Engineer: The target is an HTH HARE-type domain-containing protein from Planctomycetota, possibly just one domain of it, and the binder is a 94-residue minibinder.

The target sequence is: MKTTKKNTKKQTSKKQTAKKPQAAKNVPAEPAKKMSGLDAAAKVLAEAGEPMNAKAIVETALAKGYWATGGKTPQGTLHAAMSREIVAKQDKSRFRKAARGMFELNR

The starting binder is: QRVSEERKEEFKERLFEFIDLAAEVFDVIDAKGLPDEYKDEFEELSDEKYDQFMEVTIESESGMDDEAMDQAFQDLEQALQILRDAYVEFQSQQ

In silico complex, binder last:
């Protein structure tokens, strides 16, 4: 079970958002820490204070350095992740739909 | 008669499958380099269905009967099939 082969030099992070075991955990105290896509979306929405669509959320999170992805469809991934949380947690979700395609923090 | 907790959970699990499959269709559109119009049209369709099924999950907590839930399951199965067909079609392009 040695996975120390050249996994990082293939730039295969596209479409690898779901199969990688986490060998080393990030430390939340590090500056410029990359957070999960959902954590980044929550931060972007909190700072904006108004509803945003998934594309705008992704672009803002990337521009501010909250989220880094080698993937090719962060919009679809983020949209699905927020949608799943809304379905699963309903009133306890961090997110809610403000309008078709628009997400906001749920309070 | 009221919808059982088991049926409500089954519907949510199928809705998770819908959500995940929609993300895979987005992935295929991007991987094939299809025109942006494909993503725009697919997003409009998938988001409309998502809103419909999200309404079902809310109504099921407040008093949906079994007949309404049967119809909702049927609608969700049809939507899943539409996504499967789209996935296959887009994957065959280029």
């Amino acid at each position: 079970m040695k996975t120390t082969k050249k996994n990082t030099k293939k730039q295969t992070s596209k479409k690898q958002t779901a199969k990688k075991p986490q060998a080393a955990k990030n430390v939340p105290a590090e500056p410029a820490k990359k957070m999960s896509g959902l954590d980044a979306a929550a931060k972007v929405l909190a700072e904006a204070g108004e509803p945003m669509n998934a594309k705008a959320i992704v672009e803002t999170a990337l521009a501010k350095g909250y989220w880094a992805t080698g993937g090719k469809t962060p919009q679809g991934t983020l949209h699905a992740a927020m949608s799943r949380e809304i379905v699963a947690k309903q009133d306890k979700s961090r997110f809610r739909k403000a309008a078709r395609g628009m997400f906001e923090l749920n309070r | 008669q009221r919808v059982s907790e088991e049926r409500k959970e089954e519907f949510k699990e199928r809705l998770f499958e819908f959500i995940d499959l929609a993300a895979e269709v987005f992935d295929v559109i991007d991987a094939k380099g299809l025109p942006d119009e494909y993503k725009d049209e697919f997003e409009e369709l998938s988001d409309e269905k998502y809103d419909q099924f999200m309404e079902v999950t809310i109504e099921s907590e407040s008093g949906m009967d079994d007949e309404a839930m049967d119809q909702a399951f049927q609608d969700l199965e049809q939507a899943l099939q539409i996504l499967r067909d789209a996935y296959v079609e887009f994957q065959s392009q280029q």

What does the site look like?

Analyst: It centres on a helical stretch of the target from Q75 to A88, with K72 and T73 in a loop, K97 on a strand, and R100 and G101 in another loop. The binder's first helix sets K12, L15 and F16 against target V87 and pairs D20 with R84. On its second helix, D47 and D51 both pair with target K97. Every structure and verdict on binding here is computed, with no experiment behind it.

Engineer: Does swapping F to Y at position 16, D to Y at 20, D to Q at 51 and T to N at 57 leave the binder's affinity intact?

Analyst: No, predicted affinity drops sharply, and the mutant has no reliable placement. The swaps remove the salt bridges to target R84 and K97 and add a hydroxyl to the ring beside V87, but the blame can't be divided.

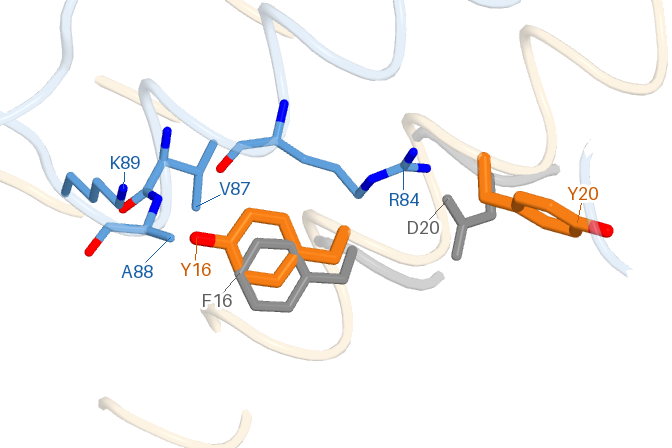
F to Y at 16 and D to Y at 20, overlaid on the parent's pose near target R84, V87, A88 and K89, with old side chains gray, new ones orange and target residues blue. Each close-up shows one of several predicted models, with close polar atoms joined by dashes; the text follows the consensus of the predictions, so the two can differ.

Engineer: Can you help me understand how K to L at position 12, L to V at 15, D to H at 27 and D to F at 30 affect recognition?

Analyst: Predicted recognition suffers badly, and the docking is uncertain. Binder K12 and L15 lie against target V87 in the parent, while D27 and D30 graze K72 and T73. A shorter side chain at 15 or fewer acids near the lysine could each contribute.

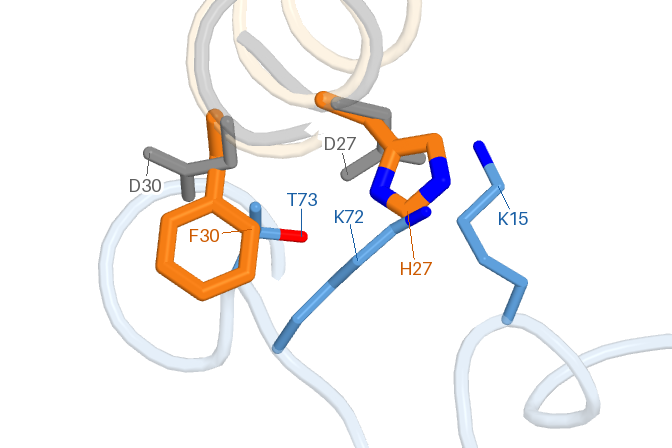
D to H at 27 and D to F at 30, overlaid on the parent's pose with target K15, K72 and T73.

Engineer: Is the interaction likely to be reinforced by F to W at position 26?

Analyst: No, it is predicted to stay about as it is. The larger ring on the first helix keeps target G76 and reaches Q75, while binder K12 leaves V87, perhaps an even trade. The parent sequence stays.

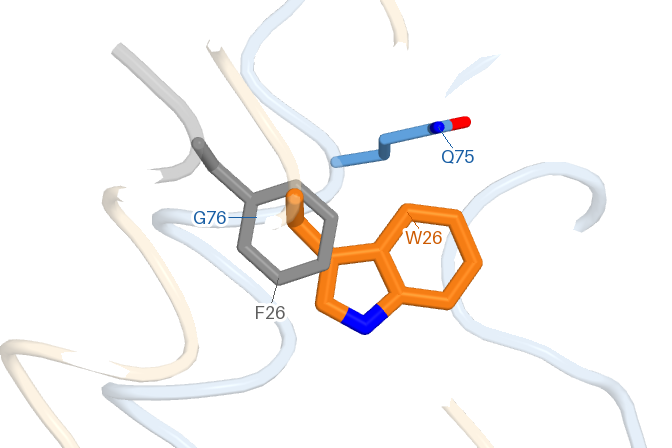
F to W at 26, with target Q75 and G76.

Engineer: Classify D to M at position 47 as affinity-enhancing, affinity-reducing or neutral.

Analyst: Affinity-reducing, by prediction, with no dependable pose. Binder D47 forms a salt bridge with target K97 and hydrogen bonds to H79 and the G101 backbone. Methionine can't replace those, which probably costs this arrangement an anchor.

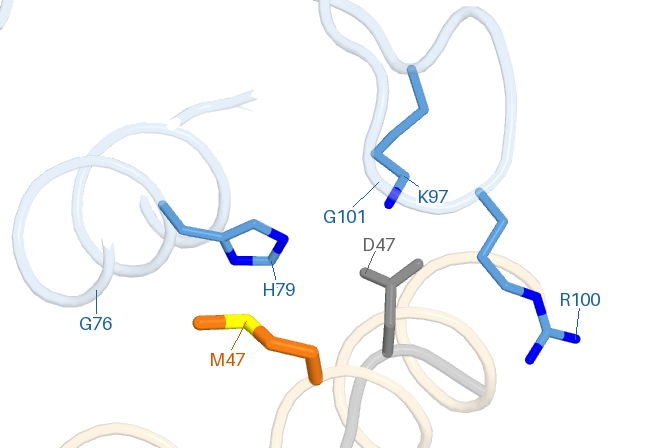
D to M at 47, with target G76, H79, K97, R100 and G101.

Engineer: Does affinity survive F to I at position 16, K to A at 39, D to M at 47 and T to V at 57?

Analyst: Predicted affinity actually increases greatly, and this mutant becomes the parent sequence. The binder shifts, so M47 rests on target Q75, G76 and H79, while D51 takes over the polar partners of the old D47. Binder I16 covers V87 and A88, where phenylalanine covered R84 and V87. A39 brushes T73, and V57 makes no lasting contact.

Elsewhere, binder K12 gains a hydrogen bond to target Q90 and E43 settles against T73, while F26 leaves G76 and Y50 leaves S83. Since methionine at 47 is unfavorable alone, the gain seems to need one or more of the other swaps.

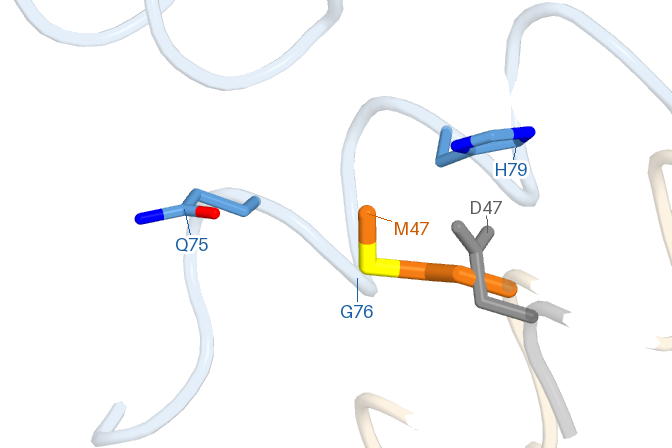
D to M at 47, with the old binder overlaid on the new pose beside target Q75, G76 and H79.

Engineer: What do F to W at position 26, A to L at 39, E to G at 48 and Q to E at 52 do to recognition?

Analyst: Predicted recognition suffers. Binder W26 adds target G76 to its contact with T73, and L39 leans on T73, while positions 48 and 52 lose their faint touch on R100. The pose moves, and binder E43 loses its hydrogen bonds to the Q75 and G76 backbone. The added bulk may displace it, and glycine may weaken the second helix.

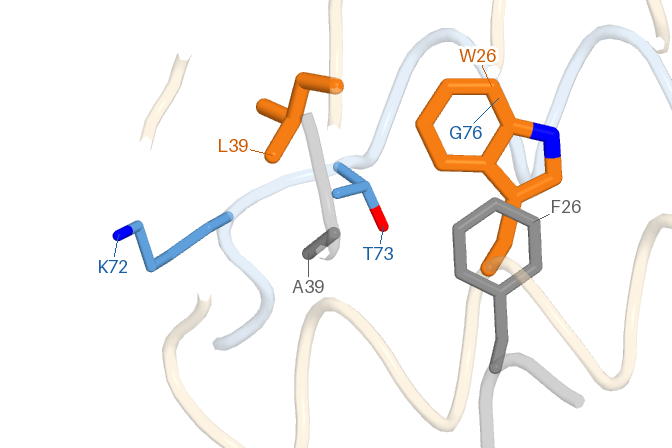
F to W at 26 and A to L at 39, with target K72, T73 and G76.

Engineer: Would Q to R at position 52 reinforce the interaction?

Analyst: No, it is predicted to be severely undermined. Binder Q52 only skims target R100, the arginine makes no stable contact, and binder E55 stops packing against R100. Repulsion between the arginines is plausible, but the contacts explain little of so large a drop.

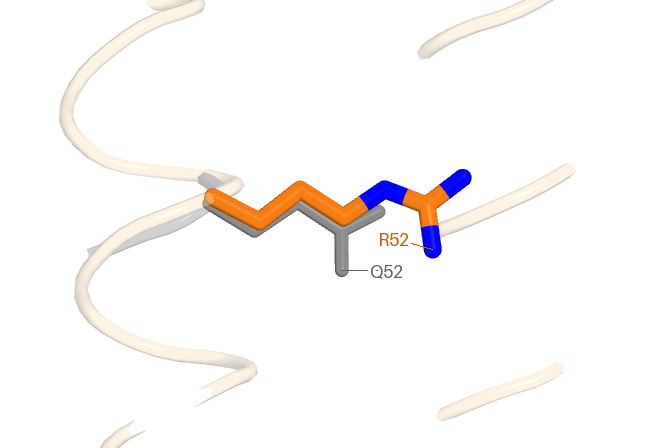
Q to R at 52, with the old binder overlaid on the new pose and no target residue near enough to draw.

Engineer: How would you classify E to M at position 55?

Analyst: Strongly affinity-reducing, as modelled. Binder E55 forms a salt bridge with target R100, which methionine hardly reaches. A new hydrogen bond from the binder's L34 backbone to K72 doesn't compensate, so the negative charge seems to matter.

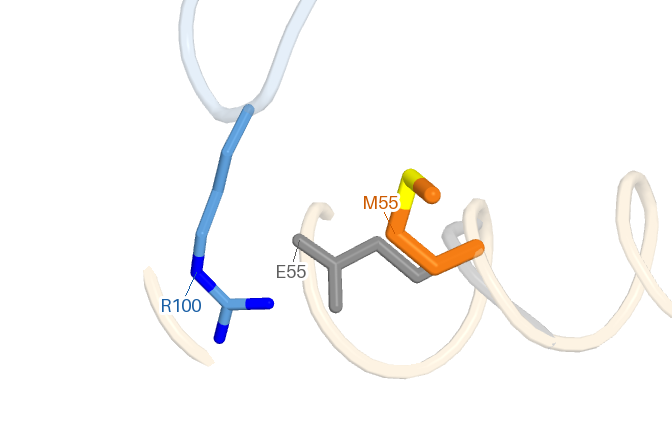
E to M at 55, with target R100.

Engineer: Is affinity intact after D to E at position 20, D to F at 36, E to M at 43 and E to A at 48?

Analyst: No, predicted affinity falls steeply. Binder E20 keeps the bridge to target R84, but F36 replaces a salt bridge to K72 with simple packing, and A48 loses a slight touch on R100. M43 lies against T73, Q75 and G76 without glutamate's backbone hydrogen bonds. Greasy contact seems a poor substitute for these polar links, though no swap is isolated.

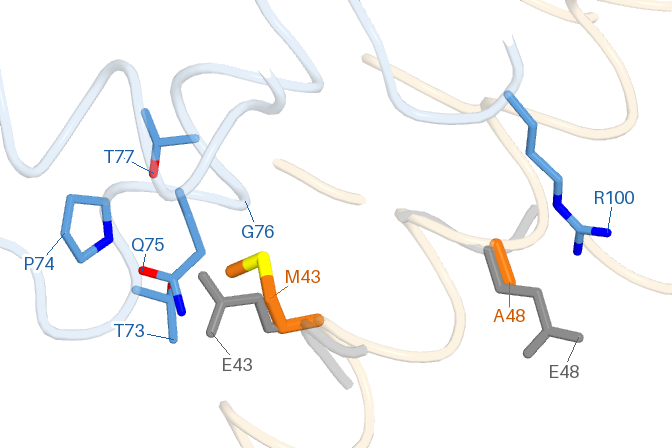
E to M at 43 and E to A at 48, with target T73, P74, Q75, G76, T77 and R100.

Engineer: Help me understand what M to E at position 54 does to recognition.

Analyst: Predicted recognition suffers heavily. Binder M54 covers target S83, I86 and V87. Glutamate gains a hydrogen bond to S83 and a salt bridge to K97, but abandons I86 and V87, and binder E43 loses its backbone hydrogen bonds. Covering that hydrophobic patch appears more valuable than another charge pair.

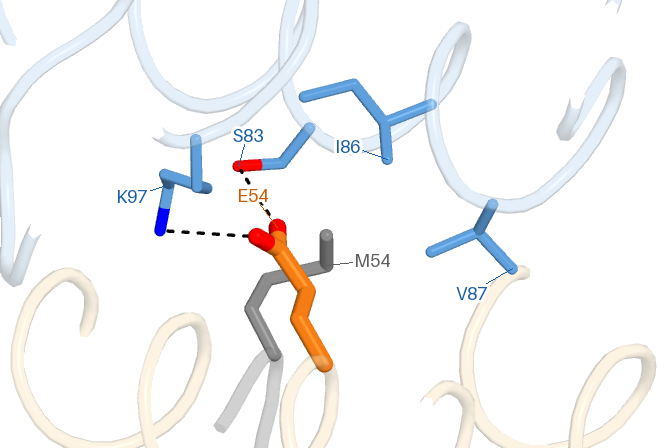
M to E at 54, with target S83, I86, V87 and K97.

Engineer: Are I to L at position 19, D to S at 20, D to Y at 51 and I to L at 58 likely to reinforce the interaction?

Analyst: No, they are predicted to undermine it badly, leaving the placement unresolved. The leucines reshape side chains facing target A80, S83, R84 and K97, and serine gives up the R84 bridge. My main suspect is the loss of binder D51, which links H79, K97, R100 and G101, but that is inference.

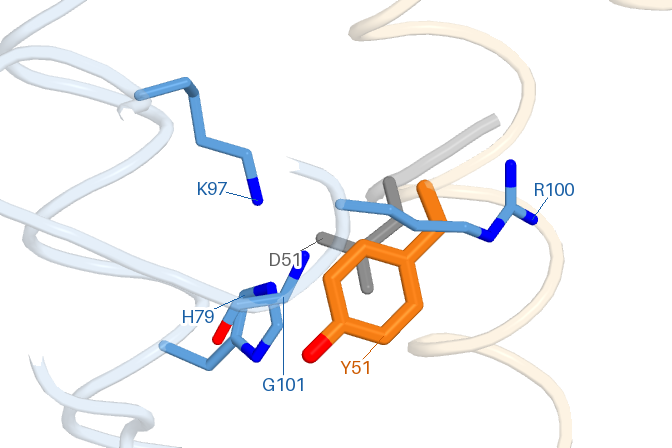
D to Y at 51, overlaid on the parent's pose with target H79, K97, R100 and G101.

Engineer: Classify the mutant with E to S at position 43, Y to S at 50, D to Q at 51 and M to S at 54.

Analyst: Strongly affinity-reducing in the prediction. Binder S43 keeps only target T73, S50 loses the tyrosine's packing against H79 and A80, and S54 scarcely reaches V87. Neutral Q51 keeps neither the salt bridge nor the hydrogen bonds. The serines are probably too short to maintain the second helix's grip.

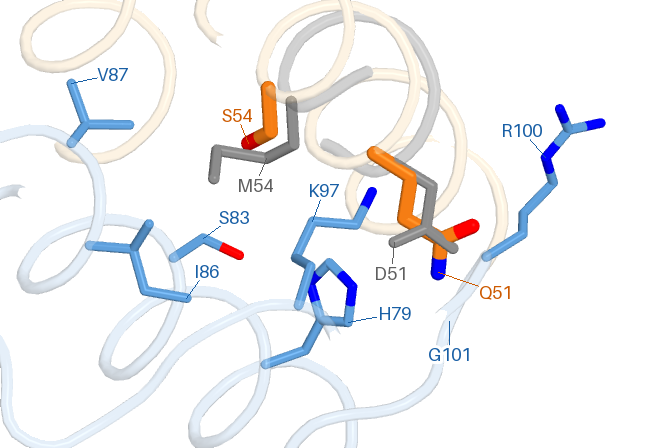
D to Q at 51 and M to S at 54, with target H79, S83, I86, V87, K97, R100 and G101.

Engineer: Does L to A at position 34 leave affinity intact?

Analyst: No, predicted affinity drops a long way. Both side chains in this binder loop only graze target K72, though distant binder K12 loses Q90. The contacts don't really account for it; leucine may support the binder's own fold.

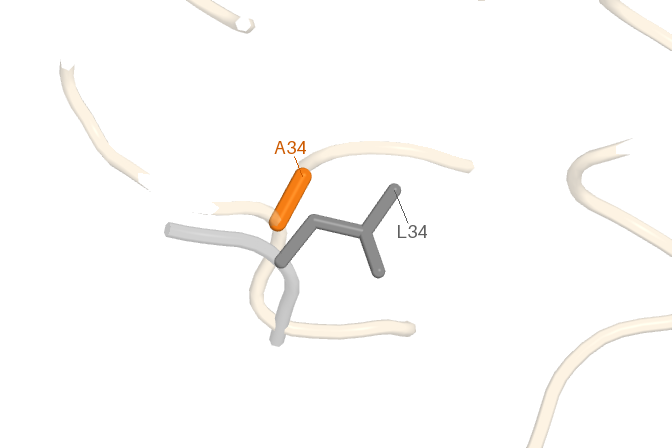
L to A at 34, with the old binder overlaid on the new pose and no target residue within drawing range.

Engineer: How does D to Y at position 20, alone, affect recognition?

Analyst: Predicted recognition suffers greatly. Tyrosine lies against target R84 in place of the salt bridge. This mutant can't tell us whether the lost charge or the added bulk is responsible.

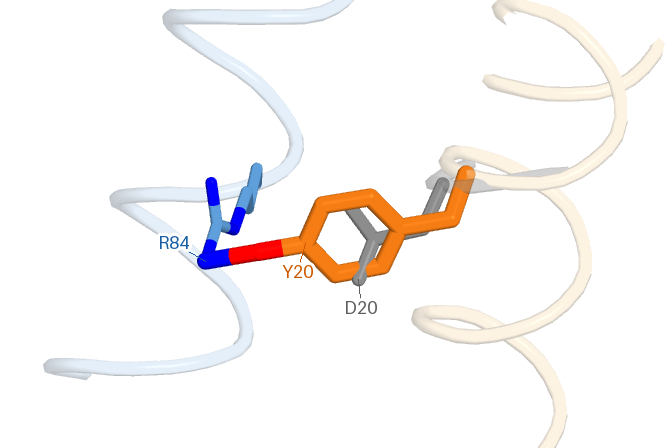
D to Y at 20, with target R84.

Engineer: Is the interaction reinforced by A to S at position 39, E to Q at 43, D to T at 51 and E to K at 55?

Analyst: No, it is predicted to be much weaker, with no trustworthy pose. Beyond the small change beside target T73, the binder loses the acids facing the Q75 and G76 backbone, K97 and R100. Its new lysine probably repels R100 as well.

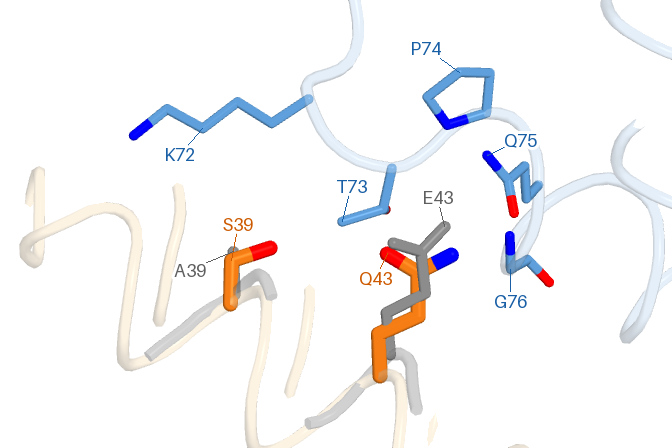
E to Q at 43 and A to S at 39, overlaid on the parent's pose with target K72, T73, P74, Q75 and G76.

Engineer: Is L to F at position 15 affinity-enhancing, affinity-reducing or neutral?

Analyst: Affinity-enhancing, by prediction, and this becomes the parent sequence. Both side chains meet target V87, but the broader ring may cover it more fully. Binder E55 loses its packing against R100 while keeping the salt bridge.

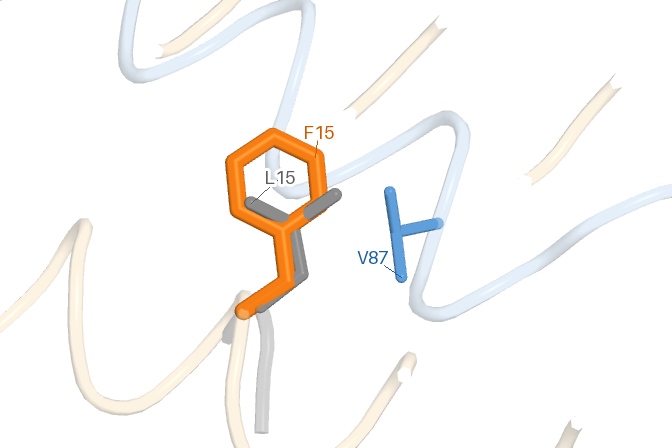
L to F at 15, with target V87.

Engineer: Does D to G at position 20 leave affinity intact?

Analyst: Yes, predicted affinity is about the same, and the parent sequence stays. Glycine gives up the salt bridge and hardly meets target R84. That bridge therefore looks dispensable, which points to bulk as the trouble with tyrosine in the previous parent.

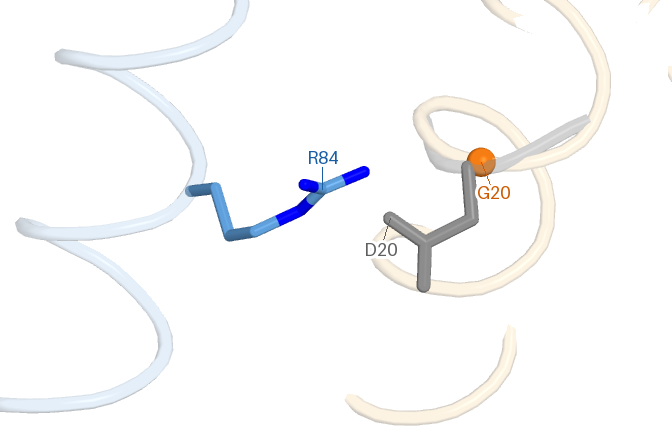
D to G at 20, with target R84.

Engineer: What is the effect of G to N at position 33 on recognition?

Analyst: Predicted recognition looks essentially the same, so the swap isn't kept. The binder's loop glycine has no regular partner, and asparagine only brushes target K72, probably too lightly to matter.

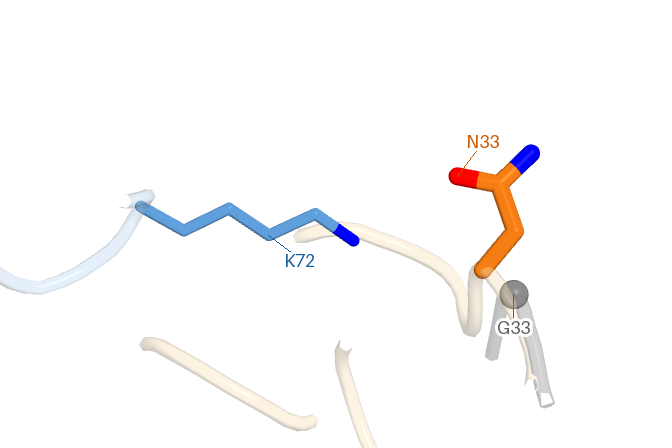
G to N at 33, with target K72.

Engineer: Would L to P at position 34, E to K at 43, D to I at 51 and M to S at 54 reinforce the interaction?

Analyst: No, it is predicted to be deeply undermined, and no convincing pose emerges. Proline constrains the binder's loop, and lysine can't accept hydrogen bonds from the target's Q75 and G76 backbone. Isoleucine can't pair with K97, and serine is short for covering I86 and V87. Any of these could contribute.

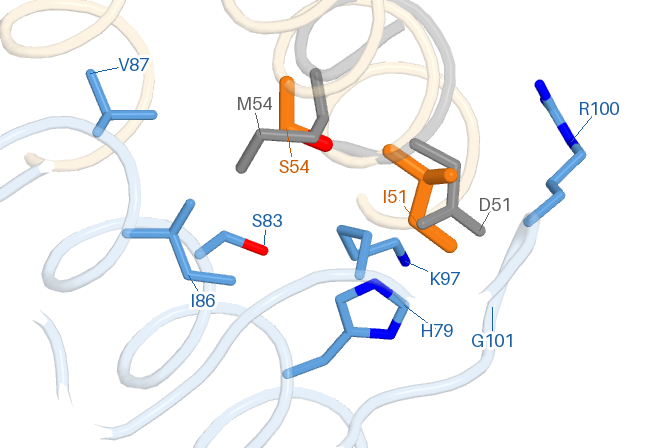
M to S at 54 and D to I at 51, overlaid on the parent's pose with target H79, S83, I86, V87, K97, R100 and G101.

Engineer: Which design comes out best overall?

Analyst: The one carrying L to F at position 15, F to I at 16, K to A at 39, D to M at 47 and T to V at 57. Its interface is modelled with confidence, and its predicted binding is far better than the starting binder's.

Its sequence is: QRVSEERKEEFKERFIEFIDLAAEVFDVIDAKGLPDEYADEFEELSMEKYDQFMEVVIESESGMDDEAMDQAFQDLEQALQILRDAYVEFQSQQ

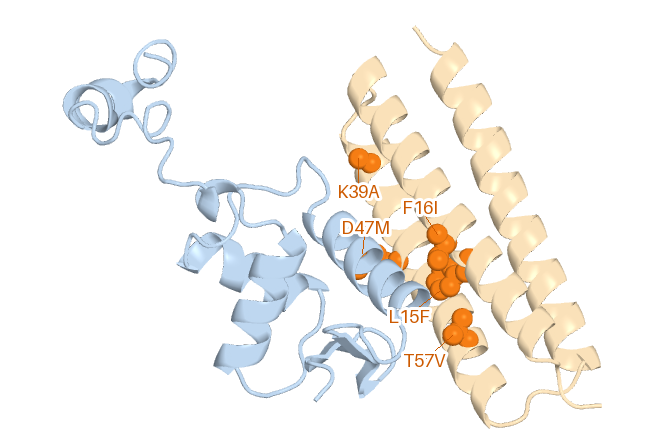
The whole final complex, with the target pale blue, the binder pale orange and side chains that differ from the start as orange spheres.

Engineer: So what does this target want from a binder?

Analyst: The predictions favor hydrophobic cover along the target's helical stretch. Binder F15, I16 and M54 gather around V87, I19 lies against A80, S83 and R84, and M47 and Y50 flank H79. Methionine at 47 is favorable only alongside the swaps that accompany the shifted pose.

Around that core, they favor acids: binder E55 for target R100, D51 for K97, H79 and G101, E43 for the Q75 and G76 backbone, and D30 and D36 for K72. Only E55 is isolated by a single swap, so the others are less certain.

They disfavor glutamate at binder position 54, arginine at 52, a bulky ring at 20, and trimming L34 to alanine. Salt bridges alone are a poor guide, since the one at 20 can go without predicted cost, while adding one at 54 comes with uncovering the hydrophobic patch.